The target was a cupin domain protein from Alphaproteobacteria, annotated as containing an (S)-ureidoglycine aminohydrolase domain.

Target sequence: MAAIRIRSGEAFDALGEGKPVPAPIGEPVSQVRSMSQTSASASTSRCGVWECTPGRWRRQVTQAEFCHFLEGDCVFQPDDGEPIAIAAGDIVYFPENSSGVWDIRSTSRKVFVLFDESRRA

Starting binder, an antibody Fv: VH: QVQLVQSGAEVKKPGASVKVSCKASGYTFTRYRLNWMRQAPGQGLEWMGWINSRSGSATYADKFQGRVTFTLDTSISTAYMELSRLRSDDTAVYYCARMMSFEDKSQGFKWGQGTLVTVSS VL: DVVMTQSPLSLPVTLGQPASISCRSSQSPLQSLTPLRVHWYLQKPGQSPQLLIYLNSYRDWGVPDRFSGSGSGTDFTLKISRVEAEDVGVYYCMQVSNSPRTFGQGTKLEIK

Predicted structure:
């Protein structure tokens, strides 16, 4: 068992070609570049870096997420909730099955961990 | 496209009640809360409260607590506002308004057209 | 209740010139752990209000980029870089951080 270090600047520089988000709303269509590593445990947990260009799109991630935004300007509107503005330096926690819409105002970058809250058996 | 269509103008005597309807279309009704506002002739806007379109739970501004009731009929995507014990200073245009949504692709009508309620002896 | 005070209440402007509307909160920043957020609405003559700016500074879908919002704490500003004839109407700020939600008094923008 060994610790994994990711140098975020090098990780972002090494990211490949962007892909359109799966549930875009209008134009422009956000492009995502990301990399992740699976936990060394038998879990489905993943951690990594993520970059998203401007656009609106519906969040598709069903796992819980803990993330720290490194740069950019974005807003997340949870279903039936007031929009939440997110700036560089902010920490955001998404409970499992969080639903809502992103409004990415400028290219945004985060580090993240995806994990399962309900896995006990 | 998003539309909120309200019931027609009403003339009431002091002490009566009025019930204004707001029929929504063009979006998933239960996903976004509805606000109620009013505007007395020649005056500014006043927030009366909101209702959660999924649960039917309502929040009322203190000024209206005990006189106003918000209800829903989700089967026809319709919200209702009932104001009781009417006074002459309740004369106003009453508006329903859906909260903002990032899913909107236009600056279409997110407010209803308004319902004039006139309270006169 | 949080009182929102707009200035000016009447704003005559020459076409093509800039305009600026201020909105000030009665709430002290020291009295709340949650930052105050405002939305800006335009009510054109004979119409229902329309959202222009949300959360102080974000333009709603389809709002021209000549509209901008700024501010934090207790002071908020809506700016129009070049006023057009279609911008005539009454502008309202509304704070969305506290119950009850409260509007400013309105600023009537007119073409000189």
């Amino acid at each position: 068992m060994a610790a994994i270090r990711i140098r975020s600047g090098e990780a972002f520089d090494a990211l490949g070609e962007g892909k359109p988000v799966p549930a875009p709303i209008g134009e422009p269509v956000s492009q995502v570049r990301s990399m992740s590593q699976t936990s060394a445990s038998a879990s489905t947990s993943r951690c990594g870096v993520w970059e998203c260009t401007p656009g609106r799109w519906r969040r598709q991630v069903t796992q819980a997420e803990f993330c720290h935004f490194l740069e950019g300007d974005c807003v997340f509107q949870p279903d039936d909730g007031e929009p939440i503005a997110i700036a560089a330096g902010d920490i955001v926690y998404f409970p499992e099955n969080s639903s809502g819409v992103w409004d990415i105002r400028s290219t945004s970058r985060k580090v993240f961990v995806l994990f399962d809250e309900s896995r006990r058996a | 496209q998003v539309q909120l269509v309200q019931s027609g103008a009403e003339v009431k005597k002091p002490g009566a009640s009025v019930k204004v309807s707001c029929k929504a279309s063009g979006y998933t009704f239960t996903r976004y809360r509805l606000n109620w506002m009013r505007q007395a002739p020649g005056q500014g806007l006043e927030w009366m409260g909101w209702i959660n379109s999924r649960s039917g739970s309502a929040t009322y501004a203190d000024k209206f607590q005990g006189r106003v009731t918000f209800t829903l009929d989700t089967s026809i995507s319709t919200a209702y506002m009932e104001l009781s014990r009417l006074r002459s200073d309740d004369t106003a245009v009453y508006y329903c308004a859906r909260m903002m949504s990032f899913e909107d692709k236009s600056q279409g009508f997110k407010w209803g057209q308004g319902t004039l309620v006139t309270v006169s002896s | 209740d949080v009182v929102m005070t707009q200035s000016p209440l009447s704003l005559p402007v020459t076409l093509g010139q800039p305009a600026s509307i201020s909105c000030r909160s009665s709430q002290s920043p020291l009295q709340s752990l949650t930052p105050l957020r405002v939305h800006w609405y335009l009510q054109k003559p004979g119409q229902s209000p329309q959202l222009l700016i949300y959360l102080n500074s974000y333009r709603d879908w389809g709002v021209p980029d000549r509209f901008s919002g700024s501010g934090s704490g207790t002071d908020f500003t809506l700016k129009i870089s070049r006023v057009e004839a279609e911008d005539v109407g009454v502008y309202y700020c509304m704070q969305v951080s506290n119950s009850p939600r409260t509007f400013g008094q309105g600023t009537k923008l007119e073409i000189k």

The site combined strand residues, including R56, R58, V75, Q77 and V101, with an acidic loop from D79 to P83 and another loop around I25. Binder residues are marked HC (heavy chain) or LC (light chain) and numbered sequentially along each chain; unmarked residues are the target's. Every structure was computed, and every outcome came from a model's assessment of the interface rather than a measurement. Each design was made from, and compared with, the best so far, called the template.

## Design 1: HC F102->A

The first substitution modeled was HC F102->A, and it appeared to impair binding. In CDR-H3, the phenylalanine had nestled among R56, V75, Q77, P83, V101 and D103, its backbone hydrogen-bonded to R56 and Q77. Alanine probably left that space unfilled, although no reliable pose emerged.

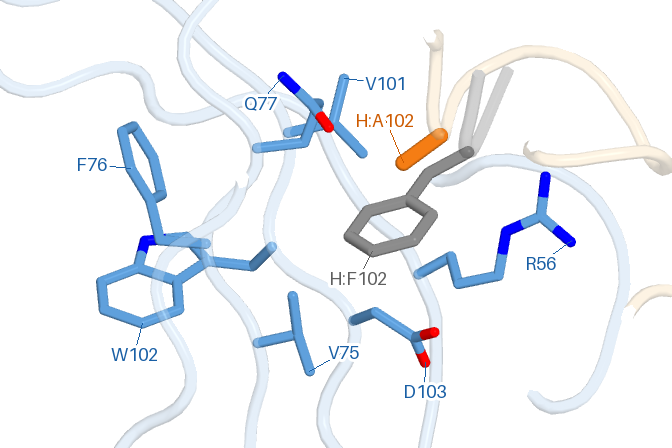
HC F102->A near R56, V75, Q77 and V101, with the old side chain gray, the new one orange and target residues blue. Throughout, dashed lines are the polar contacts of just the one model drawn; the discussion ignores those that don't recur across predictions.

## Design 2: HC M100->N

Once HC M100->N was made, the template was predicted to be much the better binder. This CDR-H3 methionine had rested against P83, with a backbone hydrogen bond to Q77. The new contacts were uncertain, but a short, polar amide presumably suited the nonpolar proline ring poorly.

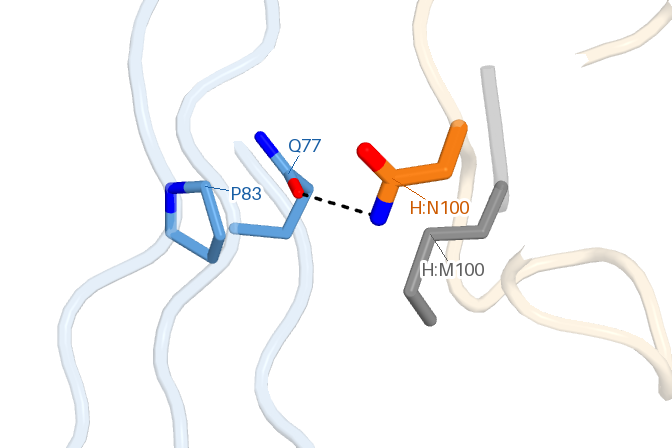
HC M100->N beside Q77 and P83.

## Design 3: HC E103->D

In mutant HC E103->D, predicted binding was greatly diminished. The CDR-H3 glutamate had formed a salt bridge with R58 and touched V101. Aspartate kept the charge but was one carbon shorter, suggesting that reach mattered, though the model could not place this variant confidently.

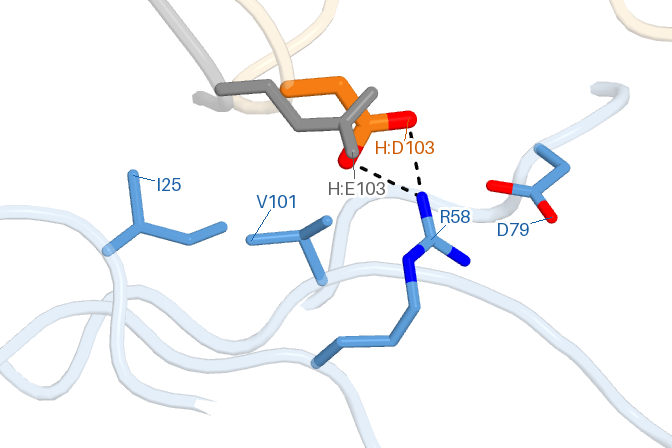
HC E103->D with I25, R58, D79 and V101.

## Design 4: HC R33->F

Binding was computed for HC R33->F, which hurt it badly. The CDR-H1 arginine had lain against D80, hydrogen-bonding to it through both backbone and side chain. No dependable pose resulted; a ring without charge or hydrogen-bond donors was probably a poor partner for the acidic loop.

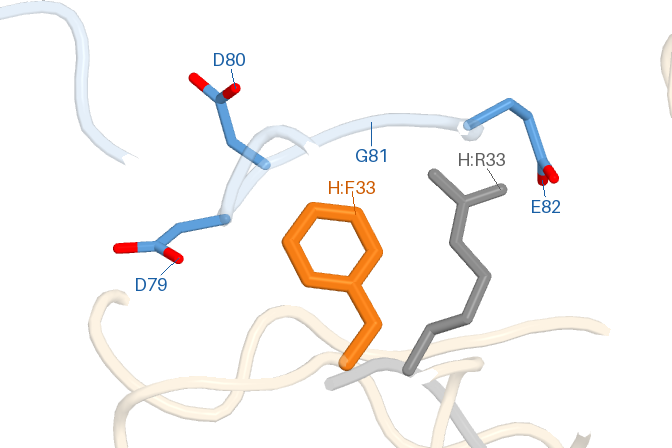
HC R33->F beside D79, D80, G81 and E82.

## Design 5: HC F102->N

When HC F102->N was introduced, predicted binding weakened sharply. The complex became uncertain, but asparagine likely could not reproduce the ring's broad contact with V75, P83 and V101.

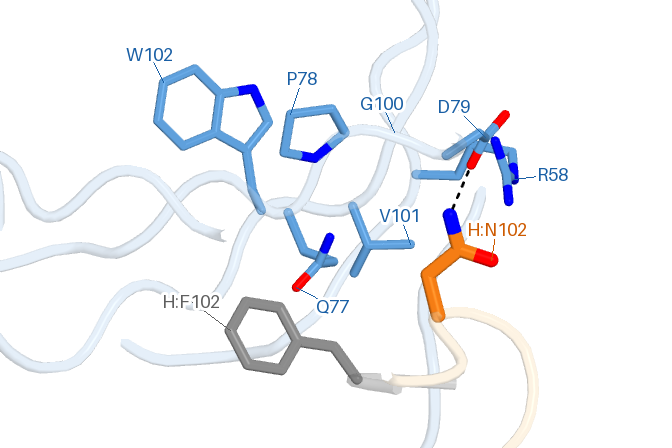
HC F102->N near R58, Q77, V101 and W102.

## Design 6: HC R31->L

With HC R31->L in place, predicted binding fell steeply. This CDR-H1 arginine had leaned on R58 and D79 and shared a backbone hydrogen bond with D80. Leucine removed a positive charge close to R58, but perhaps also an attraction to the acidic loop; its own contacts remained unresolved.

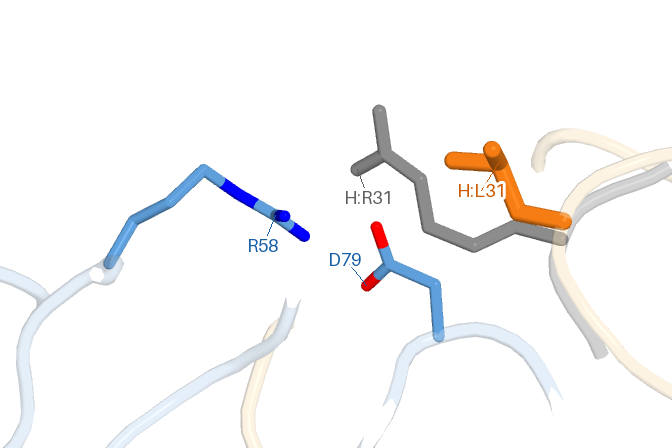
HC R31->L beside R58 and D79.

## Design 7: HC R31->E

The substitution modeled here was HC R31->E, and it appeared to impair binding severely. Glutamate might have paired with R58, but no trustworthy pose emerged. Together with the leucine result, this suggested that complementing D79 and D80 mattered more than relieving repulsion from R58.

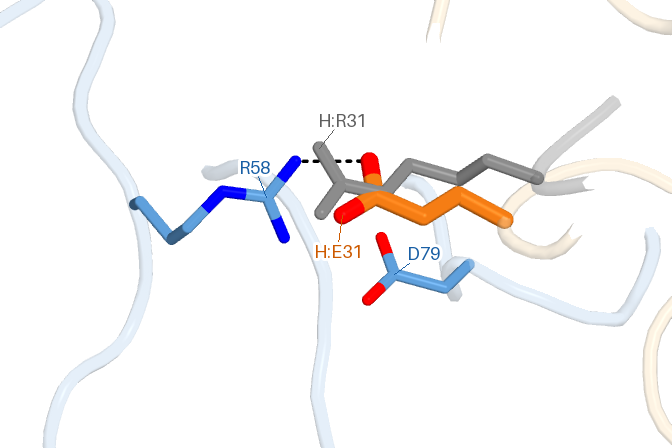
HC R31->E with R58 and D79.

## Design 8: HC D104->W

After HC D104->W, the template remained the better predicted binder. The CDR-H3 aspartate had only grazed R56, and the variant could not be placed reliably, so the contacts did not explain the loss.

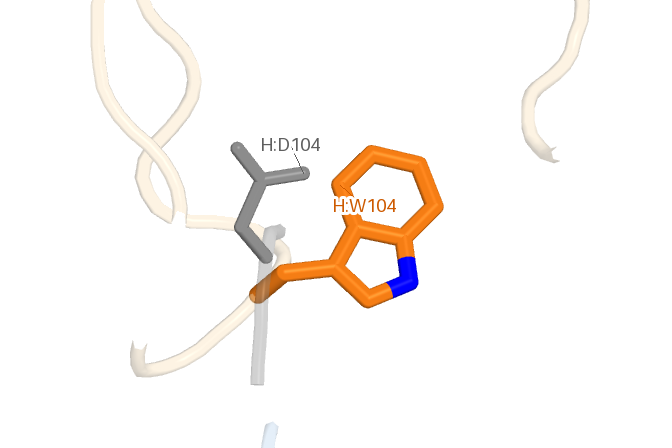
HC D104->W, with no target residue close enough to be drawn.

## Design 9: HC F102->H

Mutant HC F102->H showed greatly diminished binding in the prediction. Histidine retained a ring, though a smaller and more polar one. Its contacts were uncertain, but aromatic character alone seemed insufficient for the surface around V75 and V101.

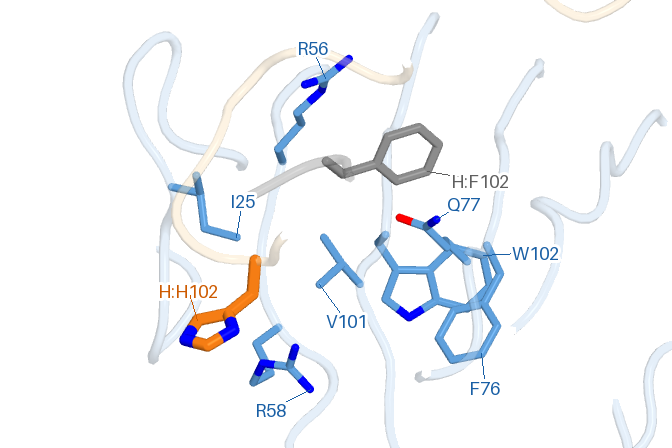
HC F102->H laid onto the template's pose, near R56, Q77 and V101.

## Design 10: HC Y32->F

Binding was modeled for HC Y32->F, which hurt it greatly. The CDR-H1 tyrosine had merely brushed R58, Q77 and D80, and the variant had no convincing pose. Its hydroxyl apparently mattered, for reasons those light contacts did not reveal.

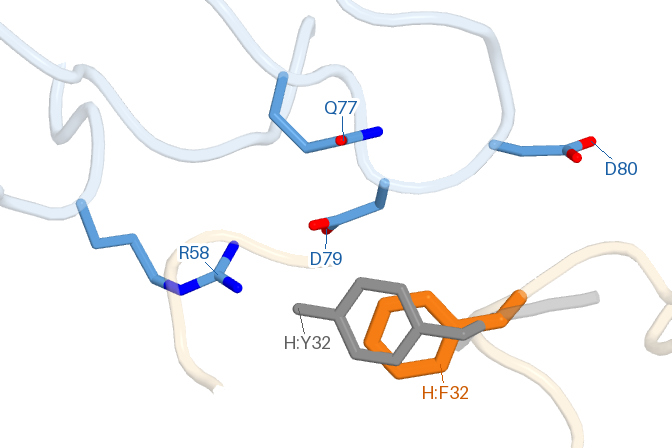
HC Y32->F among R58, Q77, D79 and D80.

## Design 11: HC N52->R

When HC N52->R was introduced, predicted binding improved. The CDR-H2 asparagine had hydrogen-bonded to D80. Arginine lay against that aspartate, formed a salt bridge with it and hydrogen-bonded to its backbone, so both length and positive charge plausibly helped. This design became the template.

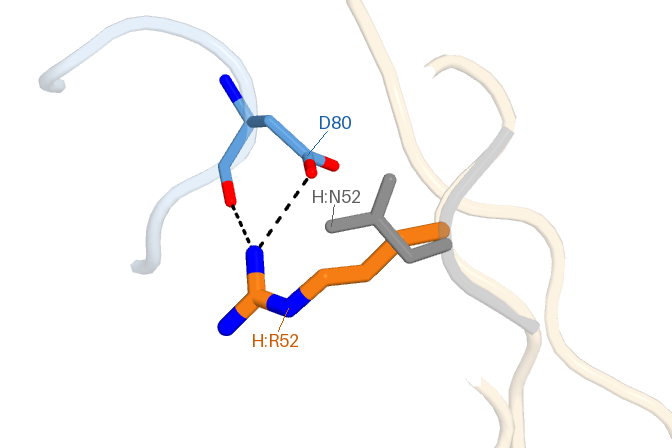
HC N52->R beside D80.

## Design 12: HC F102->D

With HC F102->D in place, computed binding dropped far below the new template's. No pose could be trusted, but aspartate would have put a charge near D103 and the nonpolar residues the ring had covered. Every replacement tried here pointed to a need for a large hydrophobic side chain.

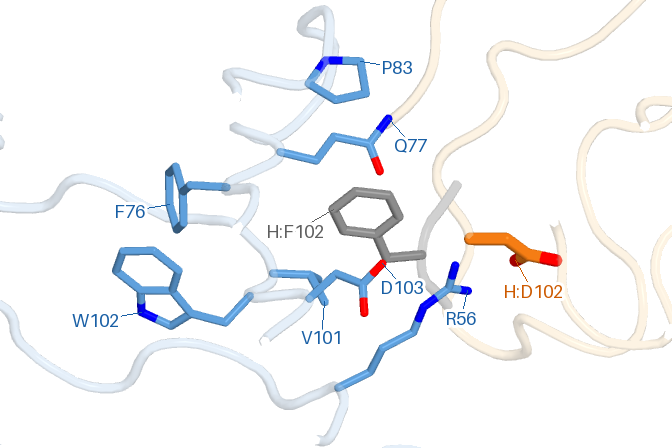
HC F102->D laid onto the template's pose, near R56, P83, V101 and D103.

## Design 13: LC W61->R

The next substitution modeled was LC W61->R, and it appeared to enhance binding. The CDR-L2 tryptophan had rested on R56. Arginine kept that contact and hydrogen-bonded to the backbone of I25, while LC H39 gained a hydrogen bond to E82. These additions may have outweighed the like charge near R56. The substitution was carried forward alongside HC R52.

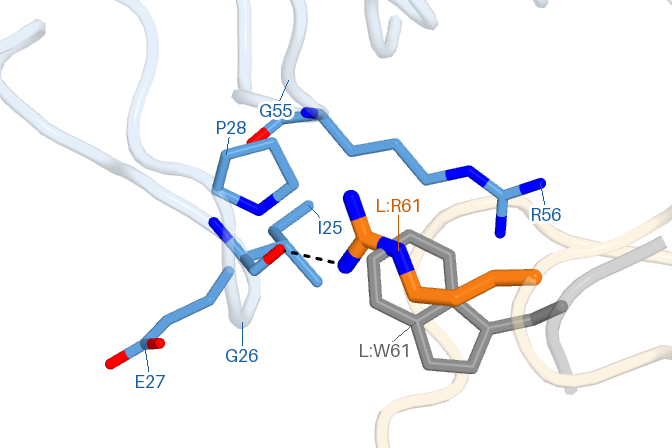
LC W61->R near I25, G26, E27 and R56.

## Design 14: LC Y54->R

Once LC Y54->R was made, the template was by far the better predicted binder. This framework tyrosine had touched V75 and hydrogen-bonded to D103 and R105. Arginine's placement was uncertain; it probably sacrificed the ring's packing and brought positive charge too near R105.

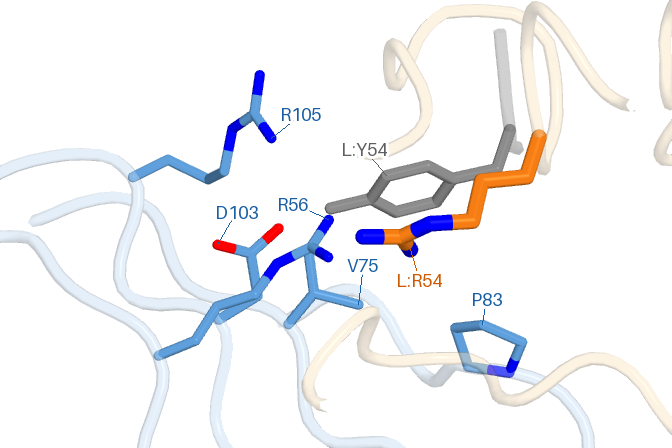
LC Y54->R laid onto the template's pose, near R56, V75, D103 and R105.

## Design 15: HC R33->S

In mutant HC R33->S, predicted binding was sharply diminished. Serine still hydrogen-bonded to D80, but lost the packing, salt bridge and bond to the D80 backbone that arginine made in this template. Elsewhere, LC Y54 and LC R59 lost hydrogen bonds to R105, and LC D60 lost its salt bridge with R56. As with phenylalanine, the missing positive charge was a likely cause.

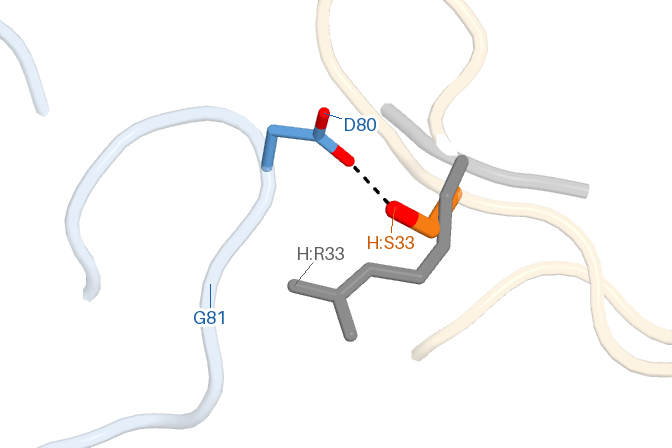
HC R33->S beside D80 and G81.

## Design 16: HC Q107->A

Binding was computed for HC Q107->A, which helped it greatly. The CDR-H3 glutamine had made no consistent target contact. Alanine only skimmed R56, and HC F102 lost its backbone hydrogen bond to that residue, so the contacts did not explain the gain. Perhaps the smaller side chain let the loop settle more favorably. The substitution was kept.

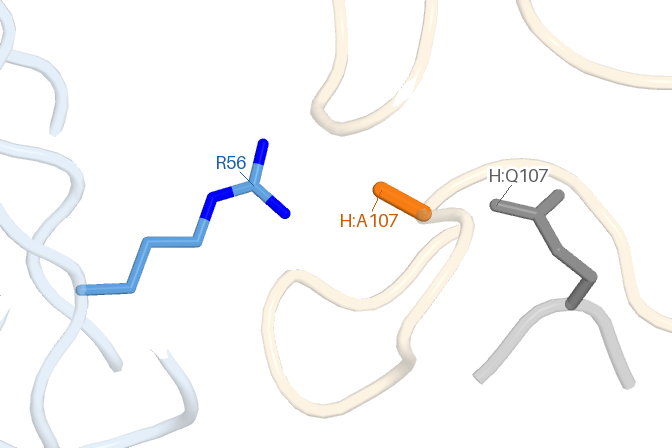
HC Q107->A near R56, with the old binder laid onto the new pose.

## The best design and what the target favored

Design 16, combining HC N52->R, LC W61->R and HC Q107->A, ranked best. It was predicted to bind far better than the start, with a confidently modeled interface.

Final sequence: VH: QVQLVQSGAEVKKPGASVKVSCKASGYTFTRYRLNWMRQAPGQGLEWMGWIRSRSGSATYADKFQGRVTFTLDTSISTAYMELSRLRSDDTAVYYCARMMSFEDKSAGFKWGQGTLVTVSS VL: DVVMTQSPLSLPVTLGQPASISCRSSQSPLQSLTPLRVHWYLQKPGQSPQLLIYLNSYRDRGVPDRFSGSGSGTDFTLKISRVEAEDVGVYYCMQVSNSPRTFGQGTKLEIK

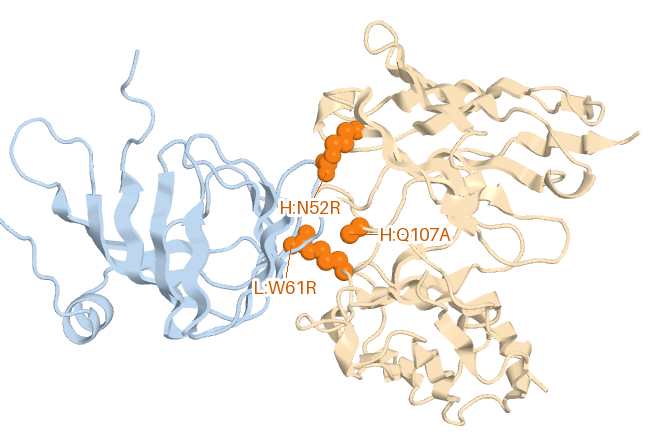
The whole final complex, with the target pale blue, the binder pale orange and side chains that differ from the start as orange spheres.

The predictions favored long, positive side chains around the acidic loop: HC R31 paired with D79, HC R33 and HC R52 with D80, and LC R101, never varied, with E82. Nearby they favored hydrophobic bulk, with HC F102 against V75 and V101 and HC M100 against P83. HC E103 appeared to need glutamate's reach to R58, while LC Y54 offered both a ring for V75 and hydrogen bonds for D103 and R105. LC R61, reaching the backbone of I25 and E27, was preferred to tryptophan, and the small HC A107 to glutamine.

The changes to avoid, by the same predictions, were smaller or polar replacements for HC F102 and HC M100, shortening HC E103, removing the positive charge of HC R31 or HC R33, and exchanging LC Y54 for arginine. Even lightly contacting positions needed care: HC Y32 was better with its hydroxyl, and HC D104 as aspartate than as tryptophan.